# A nanobody against an aspartate carbamoyltransferase regulatory chain

The binder covered a surface of strands, loops and a short helix on the regulatory chain of aspartate carbamoyltransferase from a Candidatus Woesearchaeota archaeon. All structures here were modelled, and every gain, loss or tie was calculated rather than measured.

Target: MKKPLVGEIGFGTVIDHIPCTATFKVLQLLGPQDDLVVVGNHFSSMKIGKKGIIKIANKILTEKELSKIAVLAPKATVNVINNGKVQQKYKITIPPQFKNVIKCINPNCISNHENSGTLFCVISANPLRVKCNYCEIVIDKEEIQLQ

Starting nanobody: QVQLVESGGGLVQPGGSLRLSCAASGSTGEPIPAGWYRQAPGKQRELVAHIFSDGGTNYADSVKGRFTISRDNAKNTVYLQMNSLKPEDTAVYYCNEFRAYRDSDGWLVFNGYESWGQGTQVTVSS

This is the structural model for those sequences.
């Protein structure tokens, strides 16, 4: 019986083409998982040179999770595995807005003092720049705080 | 945006059956990935069943053999047939759809919001 180097999943999600510097950041922002998680880093990639991979059993990523990944790893691909095979493959893109993904860095914003949540409109995708819907502060990618 | 409306929930005895419906309005008609989730009080929402754009399906182990997900593309409706219901199936059931488009090379690209319904209560009382 052949055993793969990395555990196989029958159903779940594989996040592929993660920049090596982002792999563990992506894992951290996804938080604890109830099932098998497999993390690999520094694999060879024709697309980006070196890559990380995260496999999560029995999970389909939410829009909020995908939006967070889009900030950290905008060229990542997502594979949904079913019956041990890639059933669906799709690319991540920057959405037109981020709802409850980004924390406003303006301490005076009402989103930091009331239970309003956050909403940011994307004003530029590359370079990534976002604008808070409440206080209108513009945040560059390097200043984005994911929540 | 697409609005999703769940229906078909209710109170049922153990061993009974219910059929949930998730009707989409505002859709442009392409089959897209959709799923049913459930959330019992005090618990996290969990995936129950999923249907892919090509019609493939997957089920949580706890419902395998008892629940069937299906889709009627002409009606833009996703169904969950629930048979042999148990008290532990008691939850609010939510449907969702991921919005994606097909690019010029035919690949799915996530470029939008997922849509969720408001939920329908299923209660299996002993």
């Amino acid at each position: 019986m052949k055993k793969p180097l990395v555990g196989e999943i029958g159903f779940g999600t594989v996040i592929d083409h993660i920049p090596c510097t982002a792999t563990f950041k992506v894992l951290q922002l996804l938080g604890p998982q109830d099932d098998l998680v497999v993390v690999g880093n520094h694999f060879s990639s024709m697309k980006i040179g070196k890559k990380g991979i995260i496999k999560i059993a029995n999970k389909i990523l939410t829009e909020k999770e995908l939006s967070k990944i889009a900030v950290l790893a905008p060229k990542a691909t997502v594979n949904v595995i079913n019956n041990g095979k890639v059933q669906q493959k799709y690319k991540i893109t920057i959405p037109p807005q981020f709802k409850n993904v980004i924390k406003c860095i303006n301490p005076n914003c009402i989103s930091n003092h009331e239970n309003s949540g956050t909403l940011f409109c994307v004003i530029s995708a590359n370079p990534l720049r976002v604008k808070c819907n409440y206080c209108e502060i513009v945040i560059d990618k390097e200043e984005i705080q994911l929540q | 945006q697409v609005q999703l409306v769940e229906s078909g929930g209710g109170l049922v005895q153990p061993g009974g059956s219910l059929r949930l419906s998730c009707a989409a309005s505002g859709s442009t008609g392409e089959p897209i990935p959709a799923g049913w989730y459930r959330q019992a009080p005090g618990k996290q929402r969990e995936l129950v069943a999923h249907i892919f754009s090509d019609g493939g399906t997957n089920y949580a182990d706890s419902v395998k053999g008892r629940f069937t997900i299906s889709r009627d593309n002409a009606k833009n409706t996703v169904y969950l047939q629930m048979n042999s219901l148990k008290p532990e199936d008691t939850a609010v059931y939510y449907c969702n759809e991921f919005r994606a488009y097909r690019d010029s090379d035919g690949w799915l690209v996530f470029n939008g919001y997922e849509s969720w319904g408001q939920g329908t209560q299923v209660t299996v009382s002993s």

Numbering runs sequentially along each chain, not by an antibody scheme. Mutations were always in the binder, and each mutant was made from, and compared with, the best design so far.

## The face around target Phe11 and Ile60

Asp54 to Ser with Asn58 to Met, both in CDR2, greatly reduced predicted binding. Asp54 had hydrogen-bonded to target Gln87, while Asn58 had touched target Phe11 and bonded to Asn82. The mutant could not be placed reliably, so its contacts were unknown.

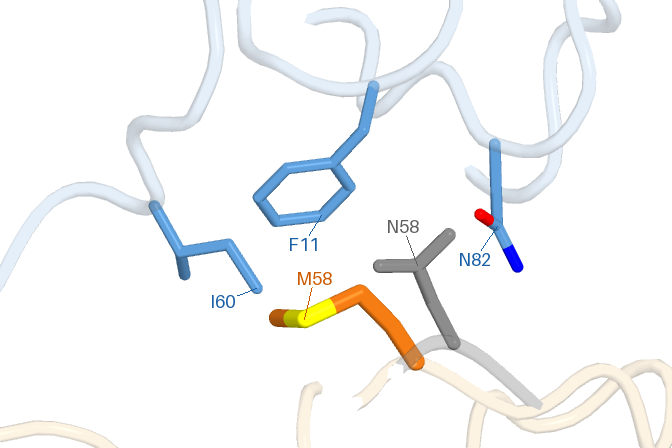
Asn58 to Met near target Phe11, Ile60 and Asn82, with the old side chain gray, the new one orange and target residues blue. These views use one predicted model apiece and draw its polar contacts as dashes; a bond that most other predictions lack is treated as absent in the text.

Phe98 to Ile with Val109 to Leu, in CDR3, left predicted binding essentially unchanged. Phe98 had rested against target Ile60, Thr62 and Leu66, whereas isoleucine only grazed Ile60 and Leu61. Leu109 sat more firmly against target Lys91 and Thr93, possibly compensating.

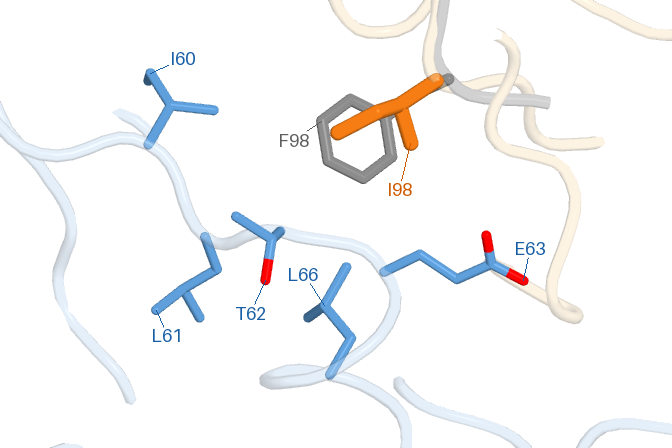
Phe98 to Ile beside target Ile60, Leu61, Thr62 and Leu66.

Pro33 to Leu, in CDR1, improved predicted binding and was kept. Proline had made no lasting contact, but leucine reached target Ile60, and binder Ile32 settled against target Tyr90. The added hydrophobic contact apparently outweighed the loss of binder Asn58's hydrogen bond.

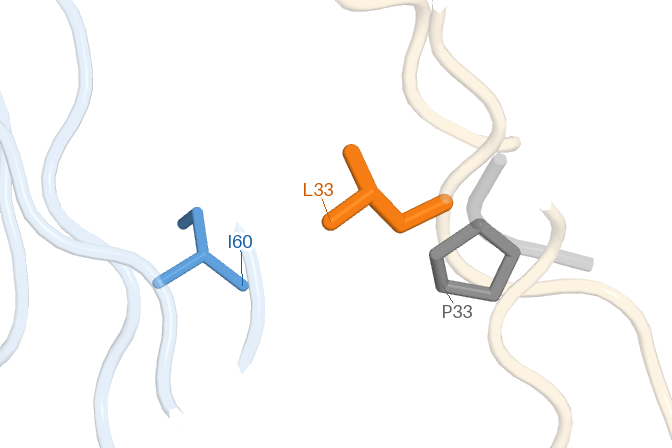
Pro33 to Leu beside target Ile60.

Asn58 to Gly with Tyr113 to Phe gave a large predicted loss. Asn58 had touched target Phe11, and Tyr113 had touched target Glu63. No dependable binding position emerged, and neither mutation could be singled out.

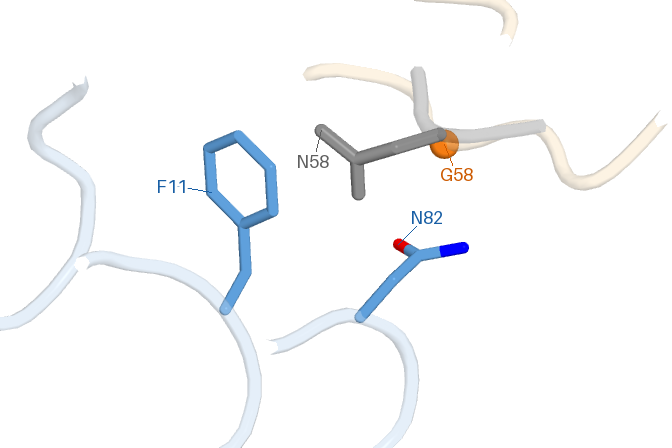
Asn58 to Gly near target Phe11 and Asn82.

## The target's helix and strands

Tyr113 to Val made no real difference in the prediction. Valine gave up the contact with target Glu63, and binder Glu114 moved against that residue despite their like charges. The ring at 113 seemed dispensable.

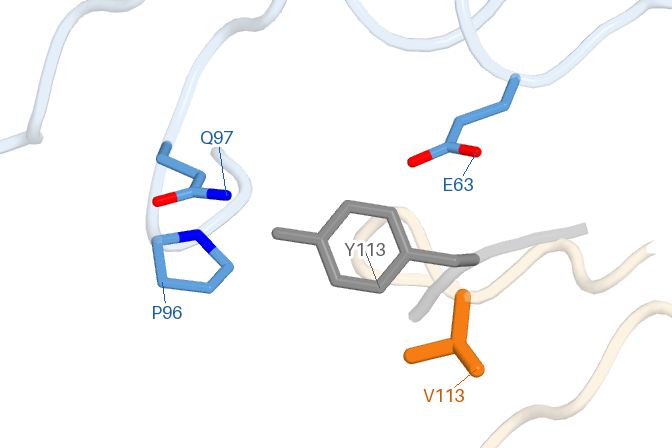
Tyr113 to Val near target Glu63, Pro96 and Gln97.

Leu108 to Ile also came out about level in the prediction. Both residues leaned on target Tyr90 and formed a backbone hydrogen bond with target Lys91, a pairing that needs no particular side-chain branching.

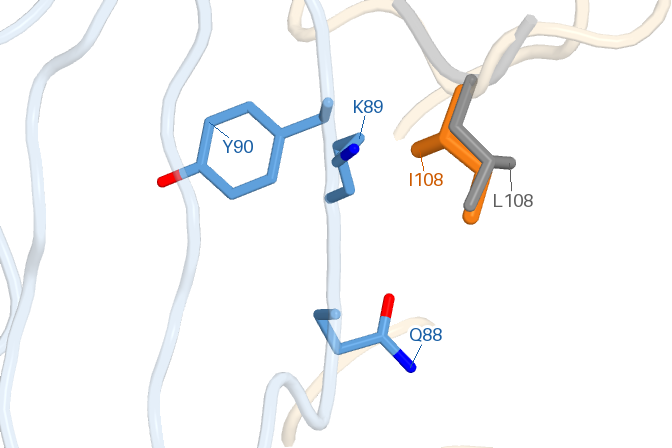
Leu108 to Ile beside target Gln88, Lys89 and Tyr90.

Phe52 to Ile with Val109 to Thr fell far behind in the prediction, with no trustworthy pose. Phe52 had spanned target Val80, Asn82, Gln87 and Gln88, and Val109 had met target Lys91 and Thr93. Losing the broad ring was a plausible cause, though the more polar threonine could have contributed.

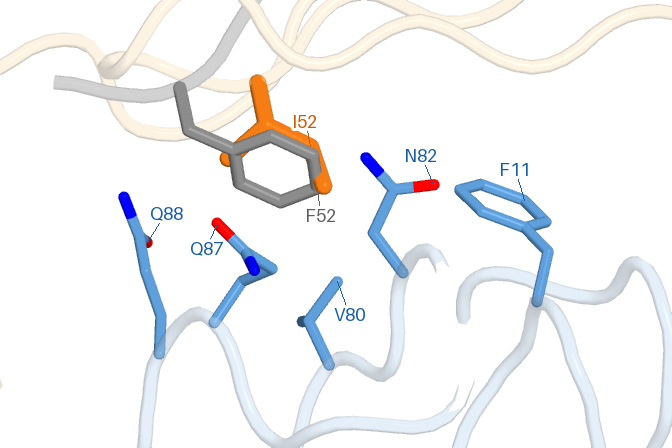
Phe52 to Ile among target Phe11, Val80, Asn82, Gln87 and Gln88.

Val109 to Ile with Phe110 to Glu reduced predicted binding. Ile109 preserved valine's contacts. Glu110 still touched target Tyr90 but lost phenylalanine's contact with Leu66 and its backbone bond to Lys91, whose salt bridge with binder Asp103 also disappeared. A carboxylate probably suited this hydrophobic spot near target Glu63 poorly.

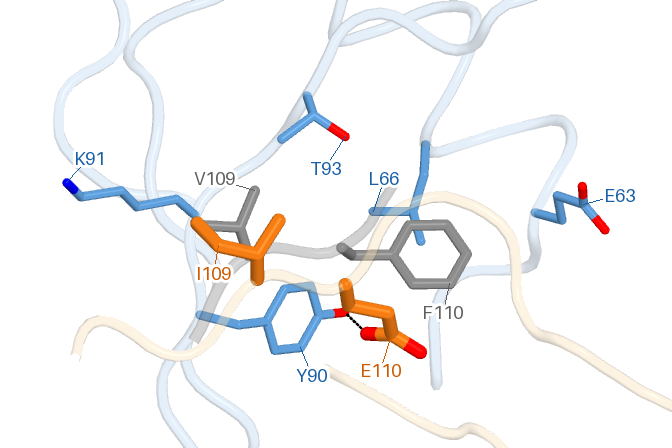
Phe110 to Glu and Val109 to Ile near target Glu63, Leu66, Tyr90, Lys91 and Thr93.

Phe98 to Gln with Leu108 to Trp produced a predicted gain, and both were carried forward. Phe98 had by then only brushed target Leu61 and Leu66, whereas glutamine hydrogen-bonded to the Leu61 backbone. Trp108 retained the contact with target Tyr90 and the backbone pairing with Lys91. Either the new bond or the larger ring could have helped.

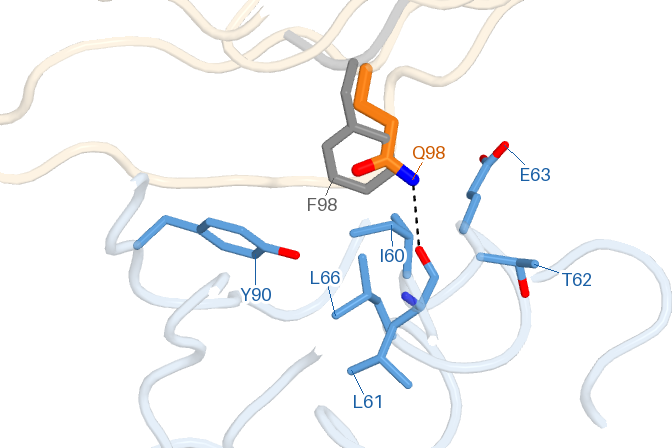
Phe98 to Gln near target Ile60, Leu61, Glu63 and Leu66.

Asp54 to Lys with Val109 to Met sharply reduced predicted binding. Lysine lost aspartate's hydrogen bond to target Gln87, while methionine kept valine's contacts with target Lys91 and Thr93. Binder Asp103 lost its salt bridge, and binder Trp107 left target Thr77. Both mutants replacing Asp54 had fared badly, suggesting that it mattered, though neither isolated it.

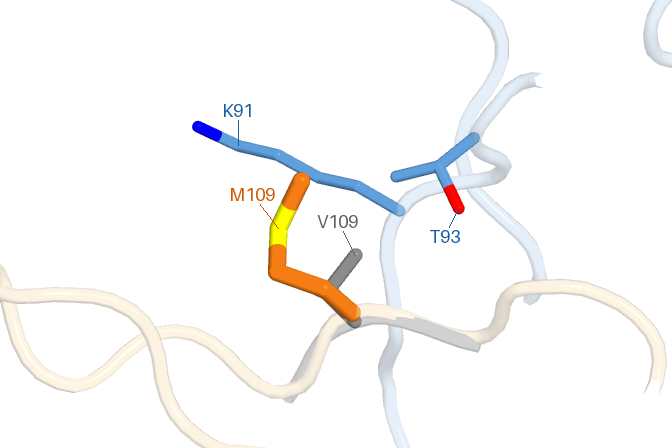
Val109 to Met beside target Lys91 and Thr93.

## Target Gln87 to Lys91, and Phe11

Gly29 to Leu with Ile32 to Leu came out ahead in the prediction, and both stayed. Leu32 kept isoleucine's contacts with target Gln88 and Tyr90 and added a backbone hydrogen bond to Gln88. Position 29 had no stable target contact either way, so any contribution was presumably indirect.

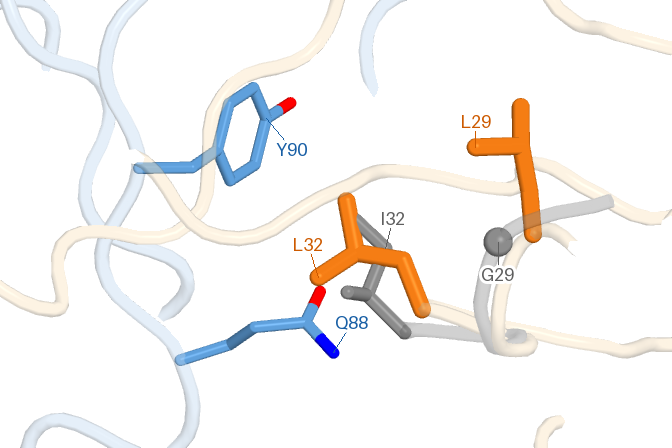
Ile32 to Leu and Gly29 to Leu, shown with target Gln88 and Tyr90.

Gly56 to Asn with Trp107 to Asn brought a predicted loss. Asn56 touched and hydrogen-bonded to target Gln87, which glycine had only skimmed. However, Trp107 had covered target Thr77, Lys89, Tyr90 and Lys91, and asparagine reached only Lys91. The lost aromatic surface likely cost more than the new bond returned.

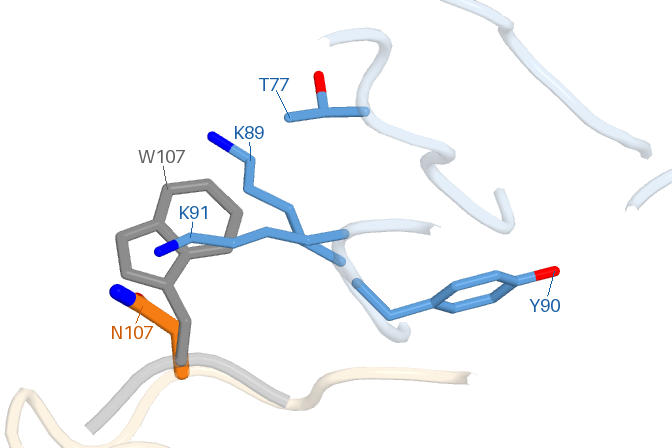
Trp107 to Asn near target Thr77, Lys89, Tyr90 and Lys91.

Pro31 to Ile with Asn58 to Tyr improved predicted binding, and the pair was retained. Position 31 stayed clear of the target. Tyr58 met target Phe11 as asparagine had, perhaps offering that ring a better partner. Binder Leu47 also contacted Phe11, Leu33 reached target Val80, and the Ser53 backbone bonded to target Gln88 while Leu32's bond was lost. Credit could not be divided between the mutations.

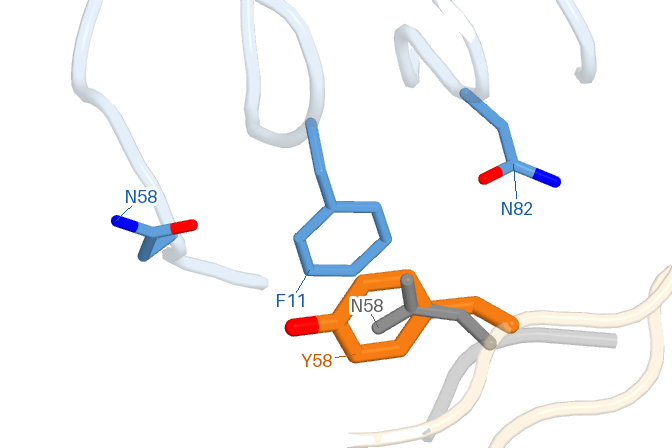
Asn58 to Tyr near target Phe11, Asn58 and Asn82.

## Around target Leu61 and Val80

Gln98 to Glu alone caused a large predicted loss. The hydrogen bond to the target's Leu61 backbone vanished, leaving faint contacts with Ile60, Leu61, Leu66 and Tyr90. Glutamate resembles glutamine in shape but cannot donate a hydrogen bond to a backbone carbonyl, and its charge was probably unwelcome among hydrophobic residues near target Glu63.

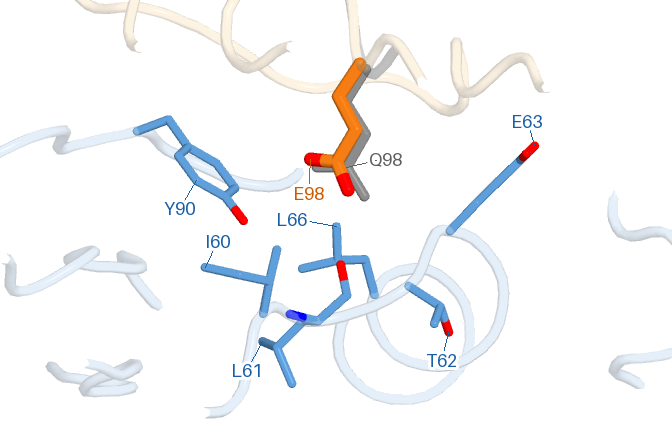
Gln98 to Glu among target Ile60, Leu61, Glu63, Leu66 and Tyr90.

Gln98 to Tyr with Gly112 to Ala came out behind in the prediction. Tyrosine kept the bond to target Leu61 and added contact with Ile60, while alanine pressed on target Glu63 and Pro95, which glycine had only brushed. Binder Leu33 lost target Val80, but otherwise the contacts did little to explain the result.

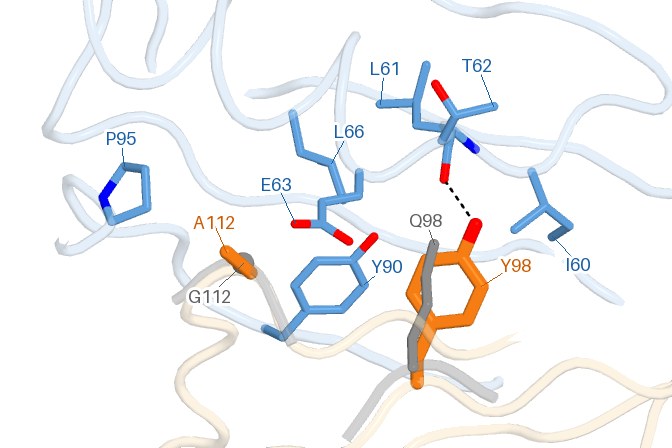
Gln98 to Tyr and Gly112 to Ala near target Ile60, Leu61, Glu63 and Pro95.

With Gly56 to Leu and Gln98 to Tyr, predicted binding was greatly reduced. Leu56 made fuller contact with target Gln87 than glycine had, and Tyr98 again touched target Ile60 and bonded to Leu61. Binder Leu33 again lost target Val80, hinting that tyrosine disturbed CDR1. Both mutants also replaced a glycine, however, which may have strained their loops.

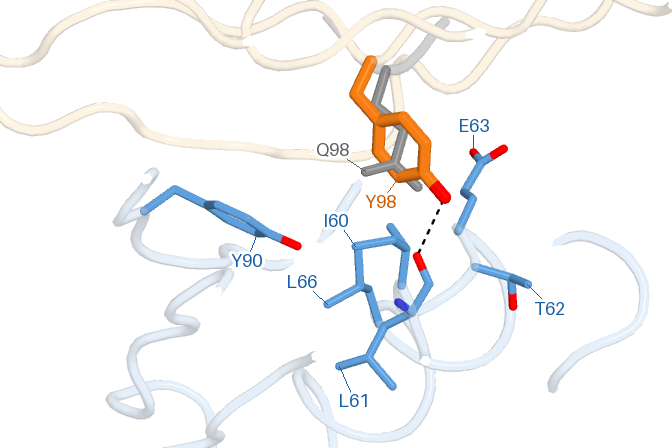
Gln98 to Tyr near target Ile60, Leu61, Leu66 and Tyr90.

Leu33 to Pro with Ser53 to Asn ended far behind in the prediction. Leu33 had lain against target Val80 and Gln88, whereas proline scarcely reached Gln88. Asn53 lost serine's side-chain and backbone bonds to Gln88, and binder Leu32 left target Gln88 and Tyr90. This whole patch appeared to loosen, in keeping with the earlier predicted benefit of Leu33.

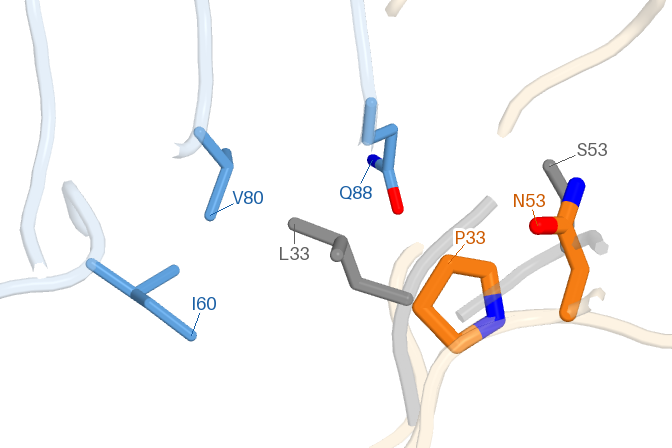
Leu33 to Pro and Ser53 to Asn near target Ile60, Val80 and Gln88.

## The interface as a whole

The best design overall carried Leu29, Ile31, Leu32, Leu33, Tyr58, Gln98 and Trp108. Its predicted binding was far better than the starting nanobody's, and its interface was modelled with confidence.

Final nanobody: QVQLVESGGGLVQPGGSLRLSCAASGSTLEILLAGWYRQAPGKQRELVAHIFSDGGTYYADSVKGRFTISRDNAKNTVYLQMNSLKPEDTAVYYCNEQRAYRDSDGWWVFNGYESWGQGTQVTVSS

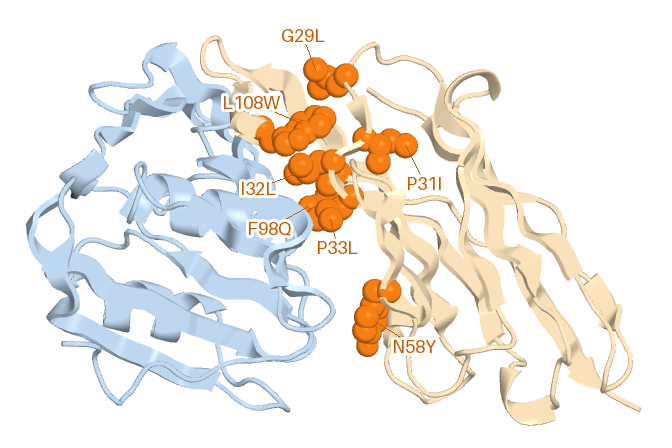
The final complex, with the target pale blue, the binder pale orange and side chains that differ from the start as orange spheres.

The predictions favored a CDR3 whose backbone paired with target Lys91 and Thr93, with binder Asp103 forming a salt bridge to Lys91. Aromatic side chains surrounded this pairing: Trp107 over target Thr77 and Lys89, Trp108 against target Tyr90, and Phe110 against target Leu66 and Ile92. At binder position 98 they favored glutamine, a neutral hydrogen-bond donor suited to the target's Leu61 backbone.

In CDR1 and CDR2, they favored leucines at 32 and 33 against target Tyr90, Gln88 and Val80, with Phe52 over target Val80 and Tyr58 against target Phe11. The short polar side chains of Ser53 and Asp54 bonded to target Gln88 and Gln87, respectively.

The clearest thing to avoid was a negative charge at binder position 98. Paired mutations also argued, less directly, against glutamate at 110, tyrosine at 98, smaller side chains at 52 or 107, and replacing Ser53, Asp54 or Gly56. Proline at 33 was disfavored, and extra contacts alone did not ensure a predicted gain.